Client: The target is a DUF4760 domain-containing protein from Pseudomonas.

Target sequence: MIDAVDWTAVITGVDWTTVLVALVTGLTAAGGPYLIWLKQAKSERRSVRAALLAEVSALIEIVEIRGYLRDLRAAEATLSNLEQWQLDTLSSDDFQFQVPIGEHYNRVYQSNVNRLGSLSAREARMVVRFYQLADSVKADISEGGVLFSGSLGAEDFKDAADILETAMELGRQFVDSTPWWQFWHRGHFVDAGSDVKSGGSSQ

Starting minibinder: QHPHFRINPALVAFLLLADELMHKIERRGDYSGLVPVPARVRNSKGEVVDFLIPVLPEDRERLERAARAAQ

Consultant: All structures and binding outcomes here are computational predictions, and none comes from an assay.

Client: Is binding better after L16Q in the binder, or not?

Consultant: Not. It's predicted to be worse, so the starting design stays. L16, in the binder's first helix, only grazes target L82 and Q86, yet the mutant cannot be placed reliably on the target. Such light contacts don't explain the loss.

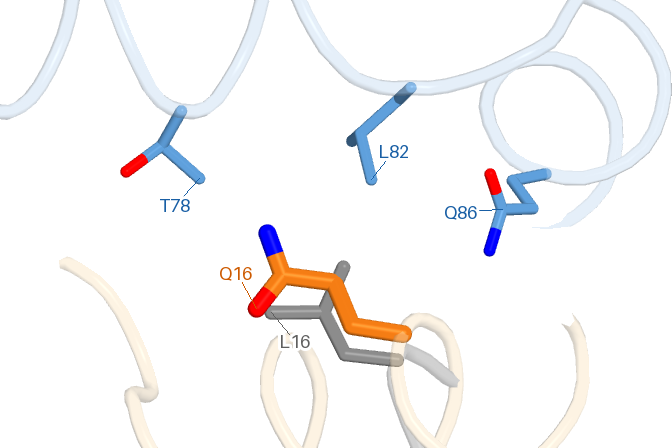
L16Q, with the old side chain in gray, the new one in orange, and target T78, L82 and Q86 in blue. The close-ups each come from a single predicted structure, whose polar contacts are dashed; some don't hold up in repeat predictions, and the text doesn't count them.

Client: Is N43F harmful or helpful?

Consultant: Harmful, the predictions suggest, so N43 stays. From the binder's second strand, it hydrogen-bonds to the backbone of target T89. Phenylalanine's side chain cannot make that bond, which may be why the mutant has no dependable bound position.

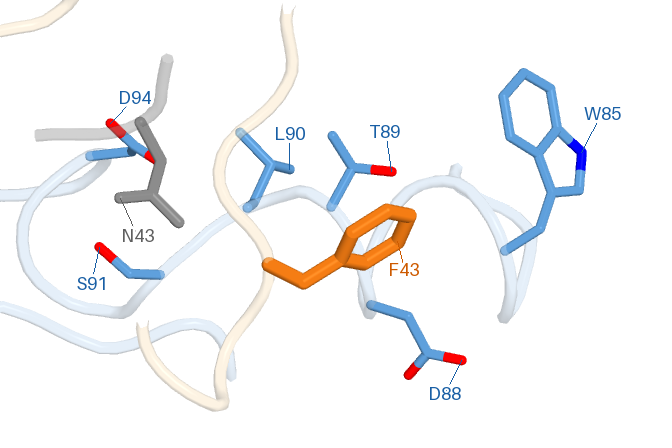
N43F overlaid on the earlier pose, with target W85, D88, T89, L90, S91 and D94.

Client: Tell me plainly whether F51E helps or harms binding.

Consultant: It harms predicted binding and is dropped. F51, on the binder's third strand, rests against target W85 and T89. With glutamate the docking becomes uncertain, probably because a charged group is a poor partner for the tryptophan ring.

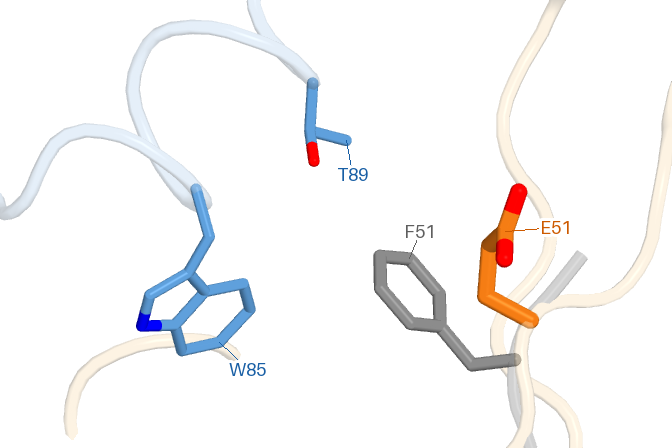
F51E overlaid on the earlier pose, with target W85 and T89.

Client: Should V49F be considered a gain-of-binding mutant?

Consultant: Yes, it gains predicted binding and becomes the best design so far. On the binder's third strand, valine contacts target T89, while phenylalanine also reaches D88. That extra reach may account for the gain in this setting.

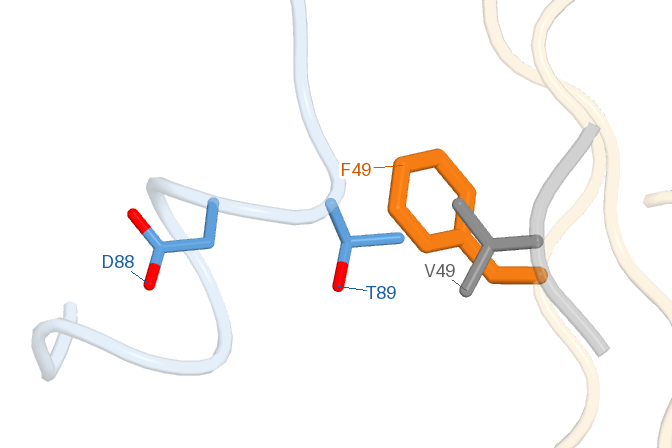
V49F with target D88 and T89.

Client: Is binding better after L11T, or not?

Consultant: Not. It's predicted to be far worse, so L11 stays. This first-helix leucine lies against target L90, which threonine hardly reaches, and binder I7 also loses its contact with target F95. A shorter, more polar side chain seems to loosen this hydrophobic patch.

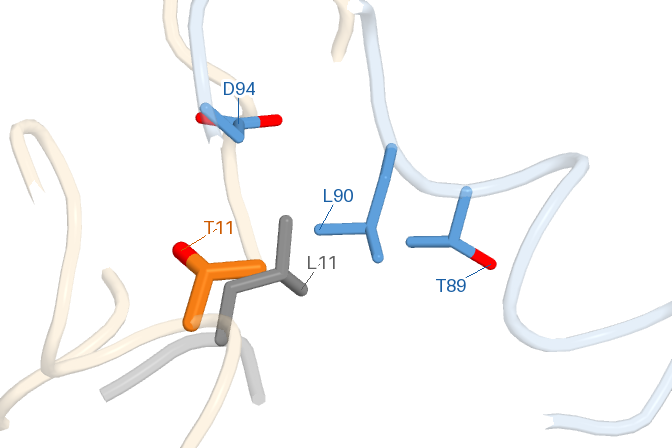
L11T with target T89, L90 and D94.

Client: Is I7M/L16A harmful or helpful?

Consultant: Harmful in the model, and neither change is kept. Methionine on the binder's first strand meets target F95 as isoleucine does, while A16 still brushes target Q86 but no longer L82. Against target D71, binder H2 gains contact and F5 loses it. Neither change can be blamed alone.

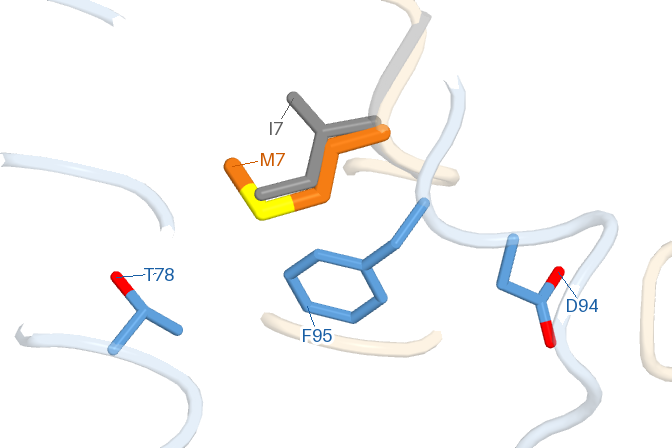
I7M with target T78, D94 and F95.

Client: Tell me plainly whether L16Q/D19G helps or harms.

Consultant: It helps predicted binding, and both changes join V49F in the best design so far. Binder D19 leans on target Q86 but puts a negative charge near target E83. Glycine removes that charge, only skimming target W85 and Q86, and binder H23 gains a hydrogen bond to E83. Binder Q16 lightly touches target T78, L82 and Q86. Since L16Q alone fared worse earlier, relief of repulsion is a plausible explanation, though D19G is not seen alone.

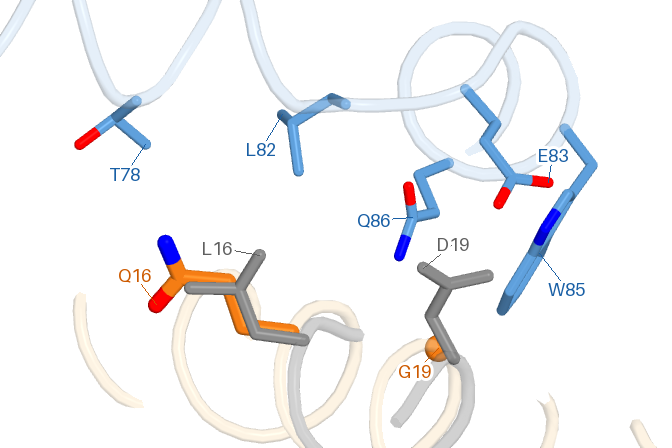
L16Q/D19G with target T78, L82, E83, W85 and Q86.

Client: Should H2S be considered a gain-of-binding mutant?

Consultant: No, predicted binding is about the same, so H2 stays. This binder loop residue only brushes target D71, and serine makes no lasting contact. There seems to be little to lose here.

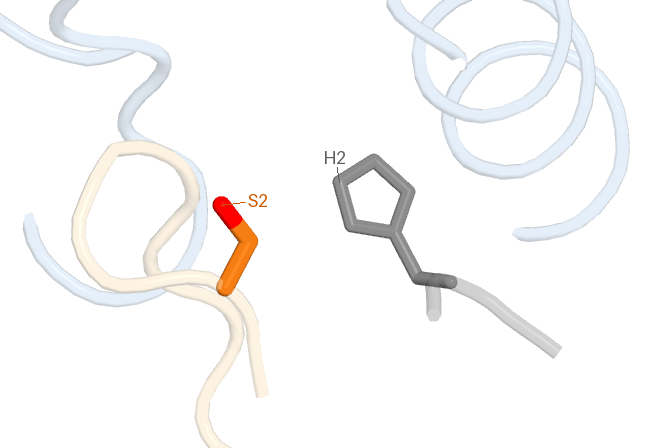
H2S, with the old binder overlaid on the new pose and no target residue near enough to draw.

Client: Is binding better after I7R/M22R/F49V, or not?

Consultant: Better, yes, as predicted binding goes, and this is now the best design so far. In the binder's first helix, R22 keeps methionine's contact with target W85 and adds a salt bridge to E83. Binder R7 makes a backbone-to-backbone hydrogen bond with target D94, which I7 only grazes. Binder position 49 returns to valine, keeping target T89 and giving up D88. The salt bridge is an appealing explanation, but the changes share the credit.

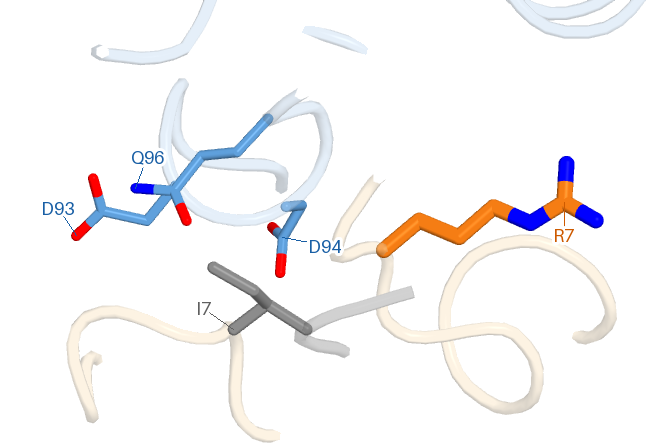
I7R with target D93, D94 and Q96.

Client: Is N8E/Q16F/F51R harmful or helpful?

Consultant: Very harmful, by prediction, so nothing carries forward. Beforehand, the binder's loop residue N8 sits against target D94, Q16 makes only glancing contacts, and F51 covers target W85 and T89. The mutant has no trustworthy bound arrangement. Glutamate may repel D94, and arginine may replace the aromatic ring poorly, but the effects can't be separated.

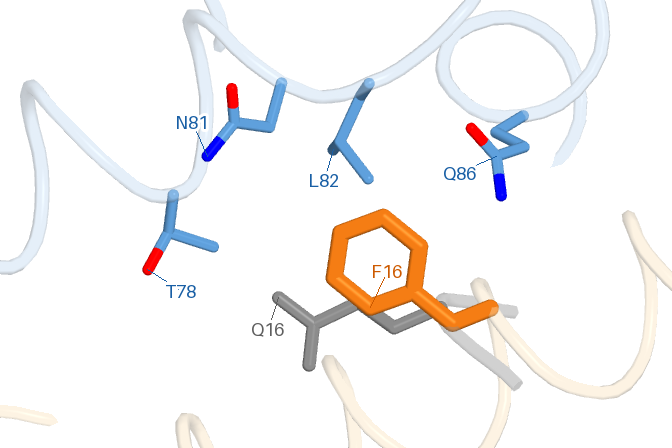
Q16F with target T78, N81, L82 and Q86.

Client: Tell me plainly whether P9R helps or harms.

Consultant: It helps, according to the predictions, and enters the best design so far. Neither proline nor arginine, early in the binder's first helix, touches the target steadily, so direct contacts don't explain it. Binder F5 gains contact with target F95, which suggests an indirect effect.

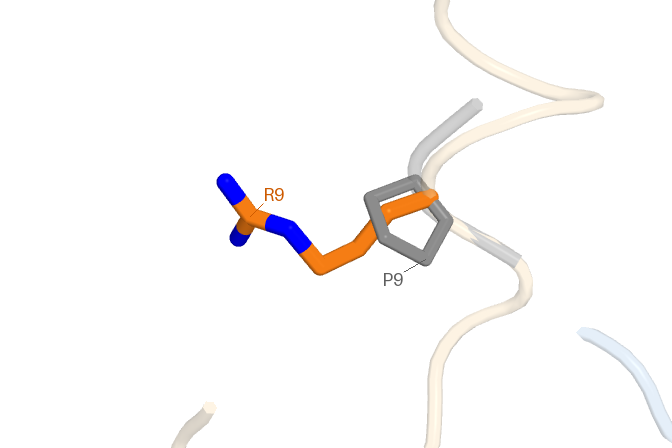
P9R, with no target residue near enough to draw.

Client: Should F5S/F51M be considered a gain-of-binding mutant?

Consultant: No, it loses a great deal of predicted binding and is set aside. F5, on the binder's first strand, nestles among target D71, A75, F95 and F97, and serine holds none of them. The binder shifts, and its H4 loses target Y68, D71 and F97. Binder M51 still meets target W85 and T89, so suspicion falls on F5S, though it isn't isolated.

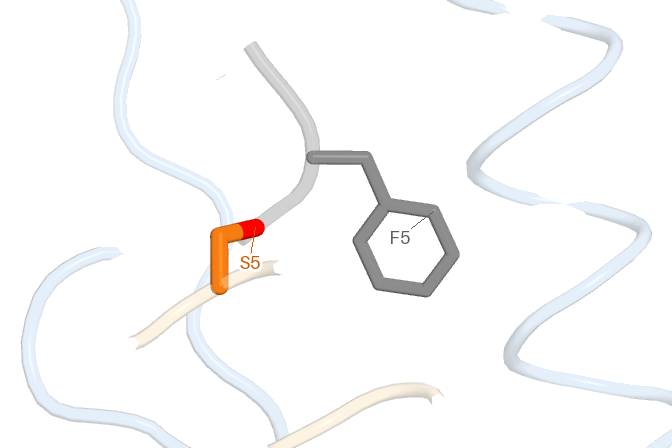
F5S, with the old binder overlaid on the new pose and no target residue near enough to draw.

Client: Is binding better after V49F in the present design, or not?

Consultant: Not. It's predicted to be worse, so valine stays. Both side chains contact target T89, but this time phenylalanine adds no packing against D88, and binder N43 loses its contact with target L90. The value of this change apparently depends on the rest of the binder.

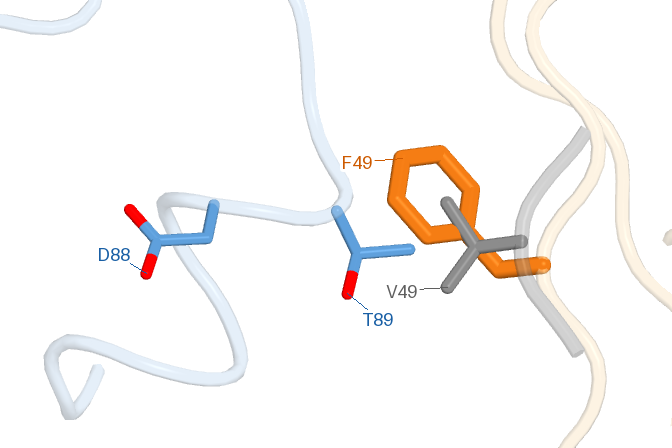
V49F with target D88 and T89.

Client: Is V12Y/L15Y/G19Y harmful or helpful?

Consultant: Strongly harmful in the model, and it is dropped. Along the binder's first helix, V12 meets target F95, and L15 fits against target Q86, T89 and L90, with a backbone hydrogen bond to Q86. Binder G19 just skims the surface. With the tyrosines, no convincing complex emerges. Together they may be too bulky for this face of the helix.

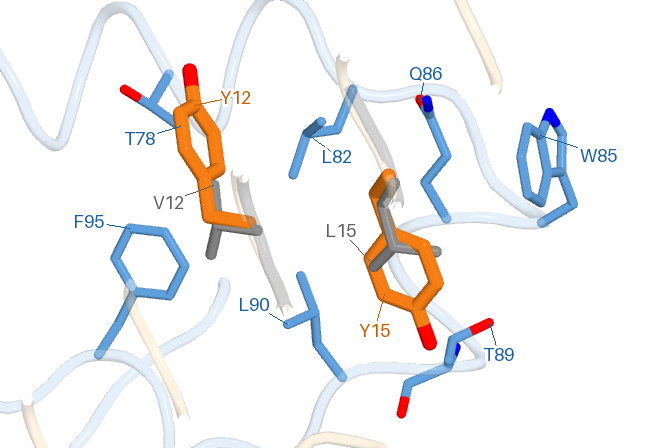
V12Y/L15Y overlaid on the earlier pose, with target T78, L82, W85, Q86, T89, L90 and F95.

Client: Tell me plainly whether Q16T/F51S helps or harms.

Consultant: It harms predicted binding severely, and neither change is kept. Binder Q16 has only marginal contacts, whereas F51 lies against target W85 and T89, and the mutant cannot be docked with confidence. Losing that hydrophobic cover is the likelier cause, in line with F51E, though Q16T may contribute.

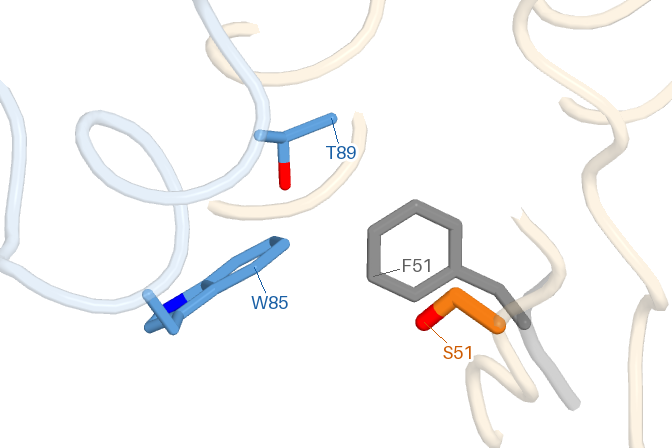
F51S overlaid on the earlier pose, with target W85 and T89.

Client: Should R7V/R22M/F51L be considered a gain-of-binding mutant?

Consultant: No, it is predicted to be roughly neutral, so the best design so far stands. Binder V7 contacts target F95 as arginine does, and binder M22 keeps target W85 but lacks the salt bridge to E83. Binder L51 only grazes target W85 and T89, and binder F5 loses target F95. The contacts don't explain why this costs so little, but neither the salt bridge nor a ring at 51 appears indispensable.

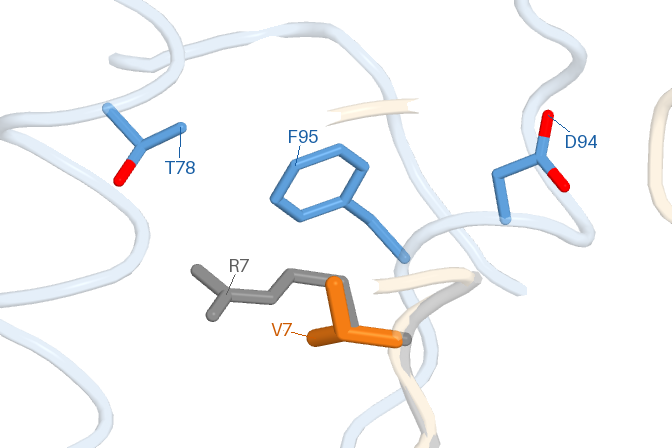
R7V with target T78, D94 and F95.

Client: Which design is best overall?

Consultant: The one carrying I7R/P9R/L16Q/D19G/M22R. It is predicted to bind far better than the start, with a confidently modelled interface.

Its sequence: QHPHFRRNRALVAFLQLAGELRHKIERRGDYSGLVPVPARVRNSKGEVVDFLIPVLPEDRERLERAARAAQ

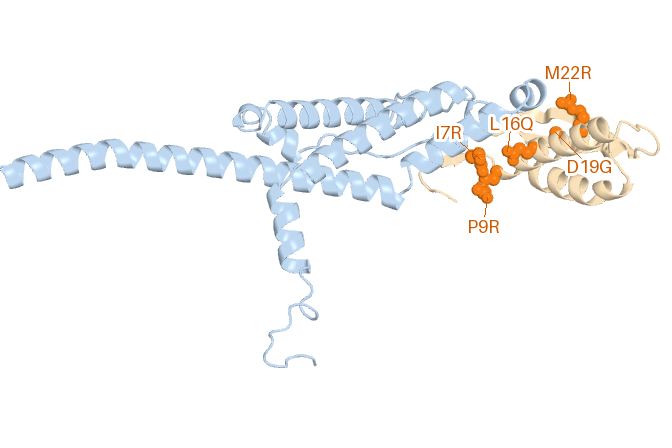
The whole final complex, with the target pale blue, the binder pale orange, and side chains that differ from the start as orange spheres.

Client: What does this target want from a binder?

Consultant: The predictions favor backbone pairing backed by hydrophobic contact. Binder H4, R6 and N8 hydrogen-bond to the backbone of target Q98, Q96 and D94. Alongside, they favor an aromatic residue at binder 5 for target F95 and F97, leucines at 11 and 15 around target L90, and a compact valine at 12. Binder 43 favors asparagine, bonding to the backbone of target T89, and 51 a hydrophobic side chain beside target W85. Single changes support the choices at 11, 43 and 51, while the rest relies on contacts and combined changes.

Near target E83, the favored designs have no acid at binder 19, and arginine or methionine at 22 against target W85. Arginine is preferred to proline at binder 9, positions 2 and 7 allow some variety, and the best size at 49 depends on context. The predictions argue against small polar residues at binder 5, 11 or 51, charge at 51, and tyrosines crowded along the helix face that meets the target.